Scientist: Which surface of the target does this nanobody cover? The target is a methionine–tRNA ligase from the PVC group, possibly just one domain: MVTLEEFKKLDLRVATVRSVKDHPNADKLYLLTVDLGDETREIVAGIKPHYRAEELTGKSVIVVCNLEPALIRGVESRGMLLAAKDDRVLGILTLDRDIRPGSRVS

The starting nanobody is: QVQLQESGGGLVQAGGSLRLSCAASGTLSDYSSMGWYRQAPGKEREFVATIEESGSTYYADSVKGRFTISRDNAKNTVYLQMNSLKPEDTAVYYCAVEEYFVIHEDYWGQGTQVTVSS

Colleague: Numbering sequentially along each chain, it covers the target's loop from Pro24 to Leu29, the stretch from Leu71 to Gly74, and Lys85. The binder's CDR2 lies against the first, its framework meets the second, and its CDR3 reaches the lysine. All structures and binding changes here are computed, and none is confirmed by measurement.

Scientist: Does the binder attach better after Tyr58→Glu?

Colleague: No, it is predicted to attach far less well. Tyr58, in CDR2, lies along the target's Pro24 to Asp27 and hydrogen bonds to Asp27. Glutamate yields no reliable pose, plausibly because it removes the ring and brings negative charge toward an aspartate.

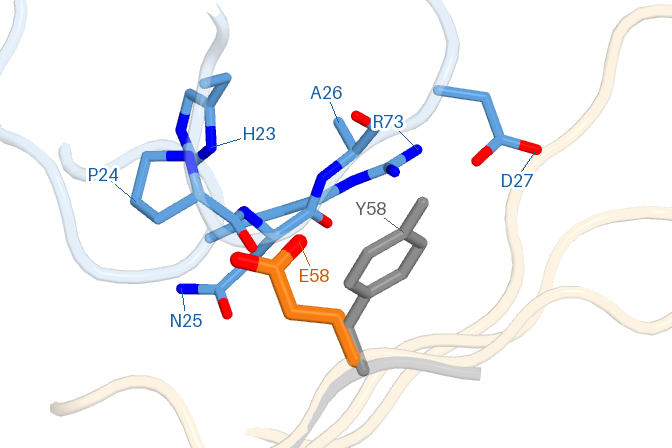
Tyr58→Glu laid onto the earlier pose near the target's Pro24 to Asp27, with the old side chain gray, the new one orange and target residues blue. These views use one predicted model apiece and draw its polar contacts as dashes; a bond that most other predictions lack is treated as absent in the text.

Scientist: Could Tyr31→Ile/Tyr58→Asn boost binding?

Colleague: No, it is predicted to reduce binding greatly, and the complex cannot be modelled with confidence. Tyr31, in CDR1, only grazes the target's Lys28, His50 and Lys85. I suspect the loss of Tyr58's broad contact matters more, though the edits come together.

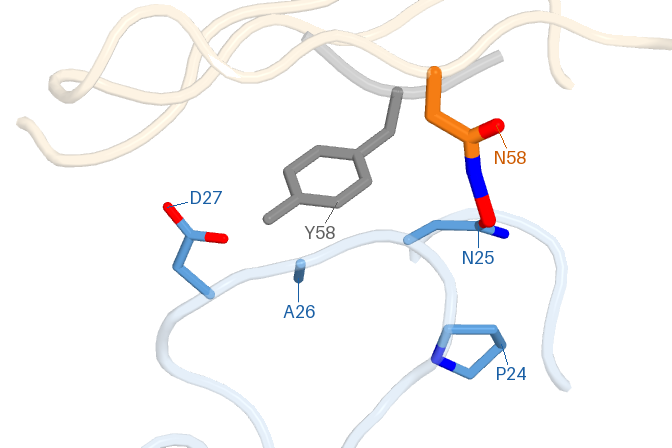
Tyr58→Asn beside the target's Pro24, Asn25, Ala26 and Asp27.

Scientist: Is Glu52→His/Val102→Leu deleterious?

Colleague: Yes, severely so in the prediction. Glu52, in CDR2, forms a salt bridge with the target's Arg73 and hydrogen bonds to the backbone of Asp27, despite their like charges. Val102, in CDR3, rests against the target's Lys85. No dependable pose emerges. Histidine cannot replace the salt bridge, but leucine may contribute too.

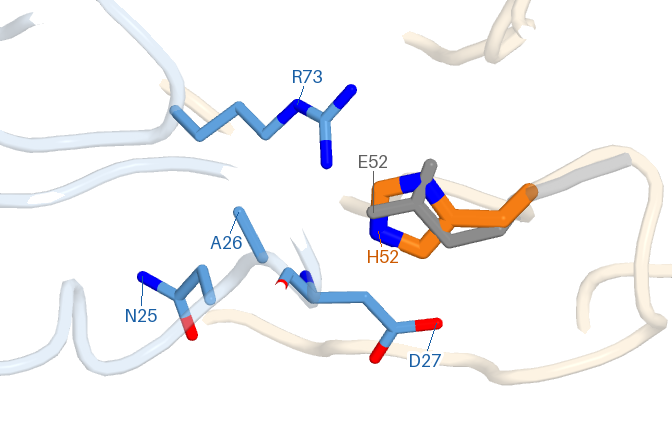
Glu52→His laid onto the earlier pose near the target's Asp27 and Arg73.

Scientist: Does Ser33→Tyr make it attach better?

Colleague: No, the modelled attachment is weaker. Ser33, in CDR1, hydrogen bonds to the target's Arg73. With tyrosine the pose is uncertain, so I can only infer that a large ring crowds the space around that arginine.

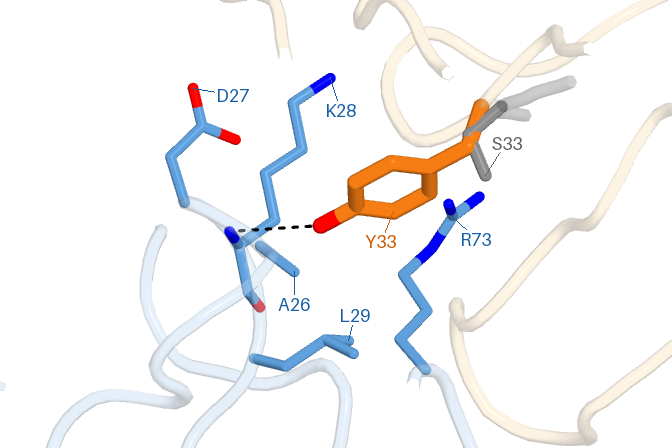
Ser33→Tyr near the target's Asp27, Lys28, Leu29 and Arg73.

Scientist: Might Glu52→Lys strengthen binding?

Colleague: No, it is expected to weaken binding sharply, with no trustworthy pose. Lysine might seem a good partner for the target's Asp27, but it replaces the salt bridge to Arg73 with a like charge. Pairing with the arginine appears to matter more.

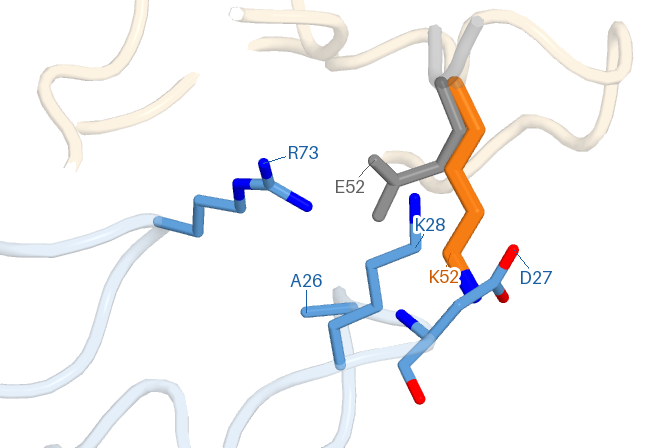
Glu52→Lys laid onto the earlier pose near the target's Asp27 and Arg73.

Scientist: Does Glu105→Lys harm binding?

Colleague: No, it is predicted to help, and this variant becomes the working design. Neither residue at this CDR3 position touches the target consistently, so contacts do not explain the gain. An effect on loop shape or overall charge is possible.

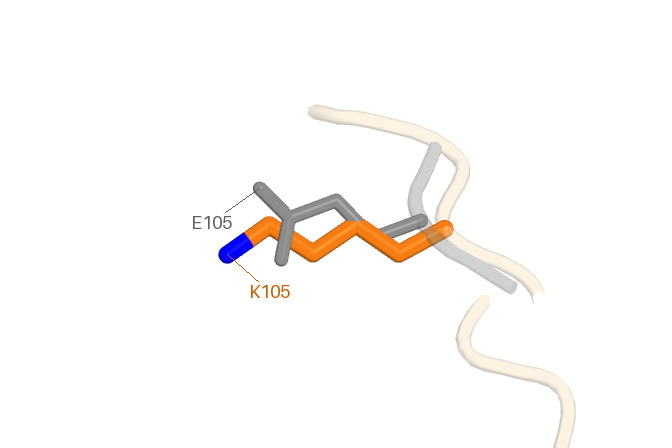
Glu105→Lys, with no target residue close enough to draw.

Scientist: Does the working design attach better with Phe101→Tyr?

Colleague: No, it is expected to attach about as before, so phenylalanine stays. Either ring in this CDR3 position leans on the target's Lys85, and the added hydroxyl finds no evident partner.

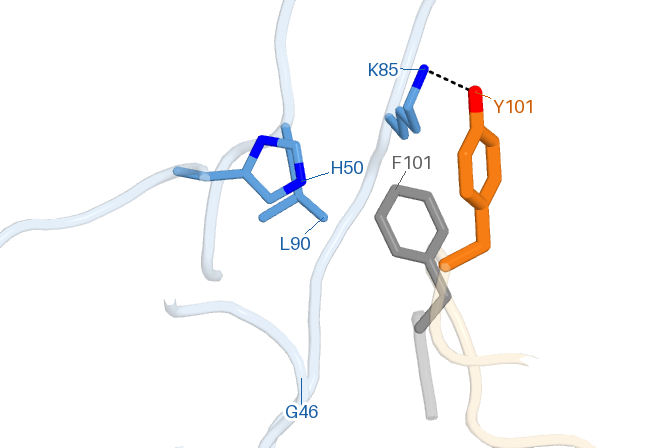
Phe101→Tyr near the target's His50, Lys85 and Leu90.

Scientist: Could Asp106→Gln improve binding?

Colleague: Yes, it is predicted to, and it joins Lys105 in the working design. Asp106, in CDR3, has no lasting target contact, whereas glutamine hydrogen bonds to the backbone of the target's Leu71. Its extra length and its amide, which can donate a hydrogen bond, probably make that possible.

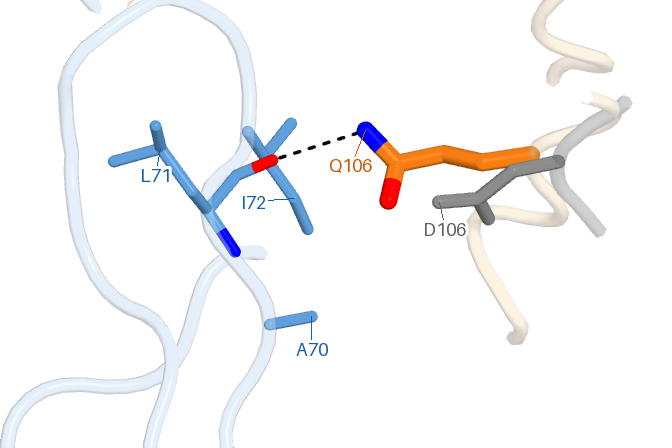
Asp106→Gln beside the target's Ala70, Leu71 and Ile72.

Scientist: Is Tyr31→Ser detrimental?

Colleague: No, it is computed to be neutral, and is not carried forward. Tyrosine only brushes the target's Lys28, and serine makes no regular contact. This ring seems to contribute little, which supports my suspicion about Tyr58 in the earlier pair.

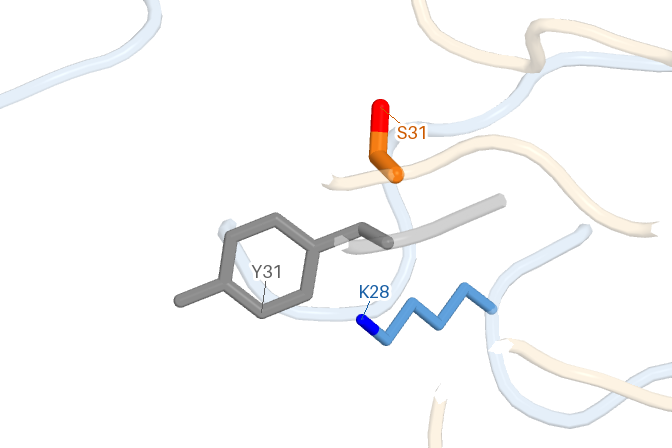
Tyr31→Ser near the target's Lys28.

Scientist: Is attachment better after His104→Phe?

Colleague: No, predicted attachment is much the same, so histidine remains. This CDR3 residue touches the target's Leu29 and Ile72, while phenylalanine touches only Ile72. A more hydrophobic ring brings no apparent benefit in this pose.

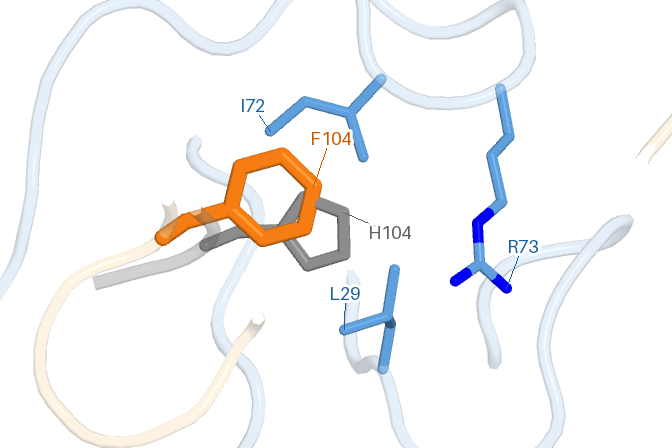
His104→Phe near the target's Leu29, Ile72 and Arg73.

Scientist: Could Tyr58→Ser/Phe101→Trp boost binding?

Colleague: No, modelled binding drops substantially. Serine touches the target's Asn25 and hydrogen bonds to its backbone, but loses tyrosine's contacts with Ala26 and Asp27. Tryptophan keeps the target's Lys85 and loses Leu90. Both sites give up contact, so neither takes the blame alone.

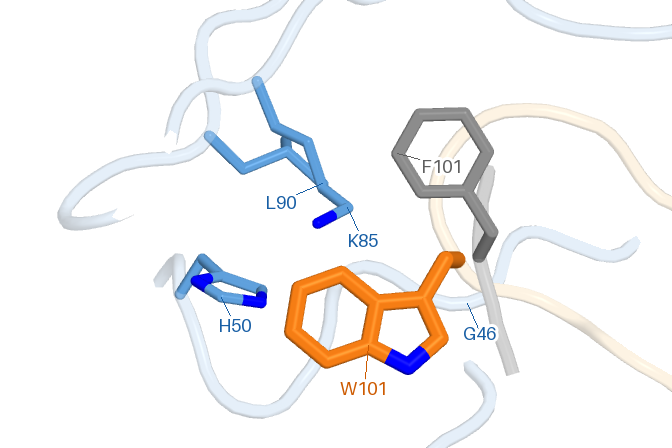
Phe101→Trp near the target's His50, Lys85 and Leu90.

Scientist: Is Ile103→Trp deleterious?

Colleague: No, it is neutral in the prediction, and isoleucine is kept. Both side chains at this CDR3 position sit against the target's Met80. The larger one seems to fit without gaining another partner.

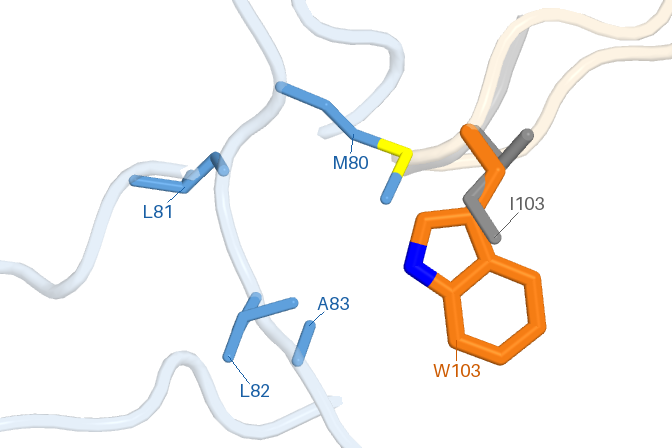
Ile103→Trp beside the target's Met80, Leu81, Leu82 and Ala83.

Scientist: Does the binder attach better with Ser32→Tyr/Ser33→Gly?

Colleague: Yes, it is predicted to, and the working design takes both edits. Ser32 has no stable contact, but Tyr32 lies against the target's Lys28 and Leu29. Gly33 gives up the hydrogen bond to Arg73 and hardly meets it. The pose shifts: the binder's Phe101 gains Ala83 and Ala84, Ile103 gains Leu29, and His104 leaves Ile72. Perhaps the ring adds packing while glycine makes room, but their shares cannot be separated.

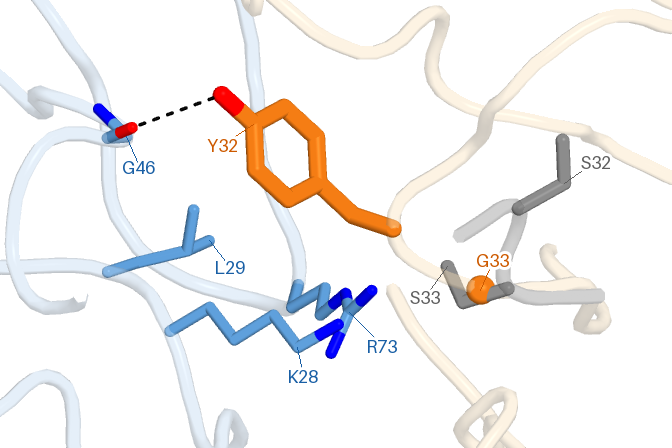
Ser32→Tyr/Ser33→Gly, with the old binder laid onto the new pose, near the target's Lys28, Leu29 and Arg73.

Scientist: Might Glu98→Asp increase binding?

Colleague: No, it is computed to lower binding, so glutamate stays. Both acids at this CDR3 position form a salt bridge with the target's Arg73, but the binder's His104 loses contact with Ala70. The shorter side chain may hold the bridge at some cost to the loop's fit.

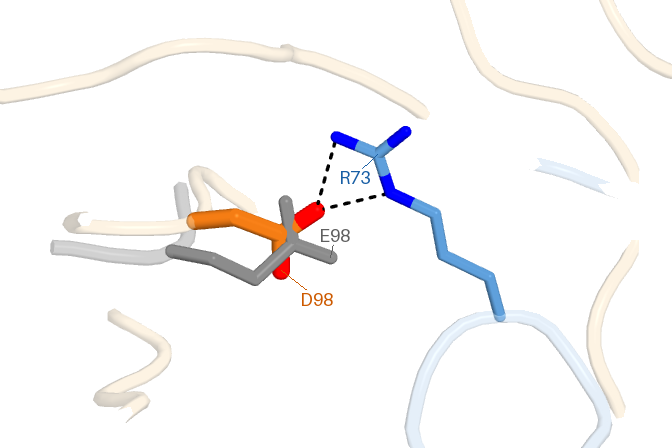
Glu98→Asp beside the target's Arg73.

Scientist: Is Ser56→Asp/Glu98→Asp harmful?

Colleague: Yes, it is expected to weaken binding. Ser56, in CDR2, hydrogen bonds to the target's Asp27, whereas aspartate presses a like charge against it. Asp98 keeps the salt bridge. CDR3 also rearranges: Val102 gains the target's Ile47, Leu81 and Ala83, Phe101 loses Ala83, and Ile103 loses Leu29 and Val44. Since Glu98→Asp is unfavorable alone, the cost of Asp56 is unclear.

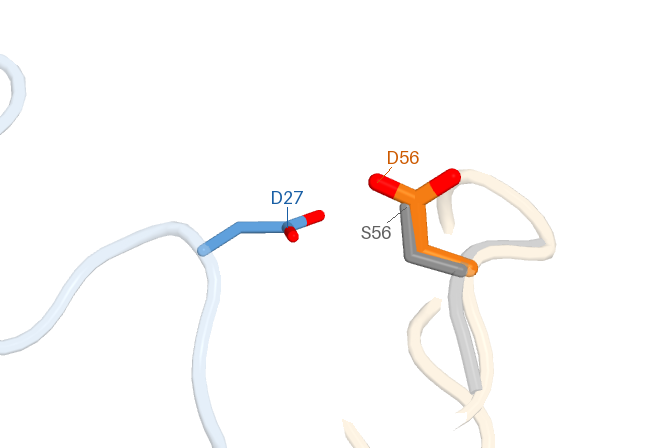
Ser56→Asp beside the target's Asp27.

Scientist: Does it attach better after Glu53→Arg/Glu98→Asp?

Colleague: No, the computed attachment is poorer. Position 53, in CDR2, has no persistent target contact with either residue, and Asp98 again pairs with Arg73. The shortened acid could account for the loss, and arginine does not rescue it.

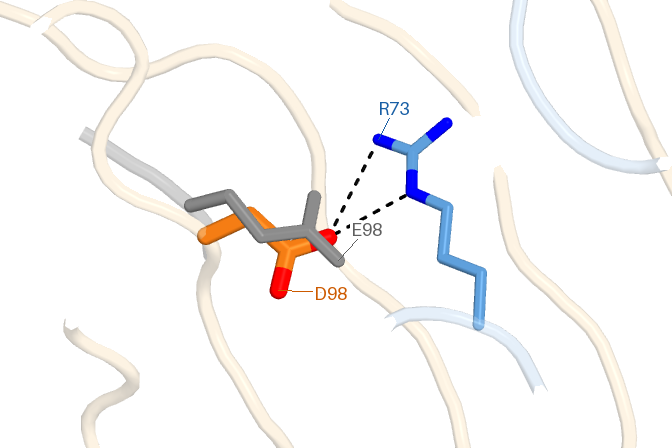
Glu98→Asp next to the target's Arg73.

Scientist: Could Tyr58→Phe/His104→Tyr enhance binding?

Colleague: No, it is predicted to reduce binding. Phe58 still covers the target's Asn25 to Asp27, but loses Pro24 and the hydrogen bond to Asp27. In the working design, His104 now nestles among the target's Leu67, Ala70, Ser77, Gly79 and Met80, hydrogen bonding to Ser77 and the Gly79 backbone. Tyr104 sits against Leu29 and Ile72 instead. The binder's Phe101 also loses Ala83, Ala84 and Leu90, while Val102 gains Lys85. Either edit could be responsible.

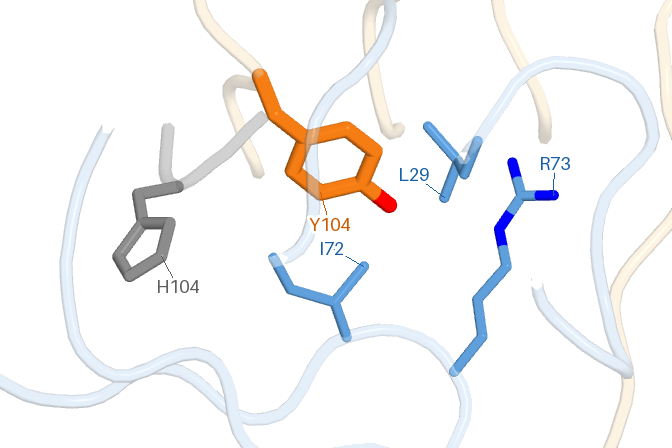
His104→Tyr, with the old binder laid onto the new pose, near the target's Leu29, Ile72 and Arg73.

Scientist: Which design is best overall?

Colleague: The one carrying Ser32→Tyr/Ser33→Gly/Glu105→Lys/Asp106→Gln. It is predicted to bind far better than the start, with a confidently modelled interface. Its sequence is: QVQLQESGGGLVQAGGSLRLSCAASGTLSDYYGMGWYRQAPGKEREFVATIEESGSTYYADSVKGRFTISRDNAKNTVYLQMNSLKPEDTAVYYCAVEEYFVIHKQYWGQGTQVTVSS

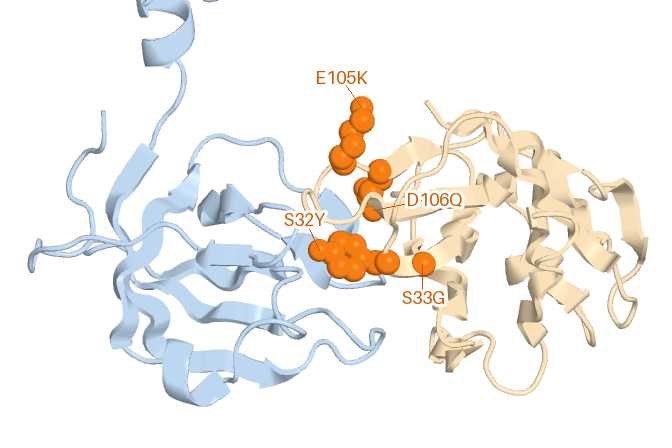
The final complex, with the target pale blue, the binder pale orange and side chains that differ from the start as orange spheres.

Scientist: So what does this target want from a binder?

Colleague: The predictions favor glutamates at binder positions 52 and 98 to pair with the target's Arg73. Around the target's Asp27, they favor hydroxyl groups from Ser54, Ser56 and Tyr58, whose ring also covers the loop. The framework's Tyr37, Phe47 and Thr50 meet the stretch from Leu71 to Gly74, though their roles are untested.

In CDR1, the favored pair is a ring at 32 against Lys28 and Leu29 with glycine at 33. In CDR3, it is an aromatic at 101 over Ala83 to Lys85 and Leu90, a hydrophobic residue at 103, histidine at 104 by Ser77 and Gly79, and glutamine at 106 reaching the Leu71 backbone. Lysine is preferred at 105, for reasons unknown.

The predictions argue against positive charge at 52, a shorter acid at 98, bulk at 33 and, less certainly, an acid at 56. Every variant that replaces Tyr58 is also predicted to bind more weakly.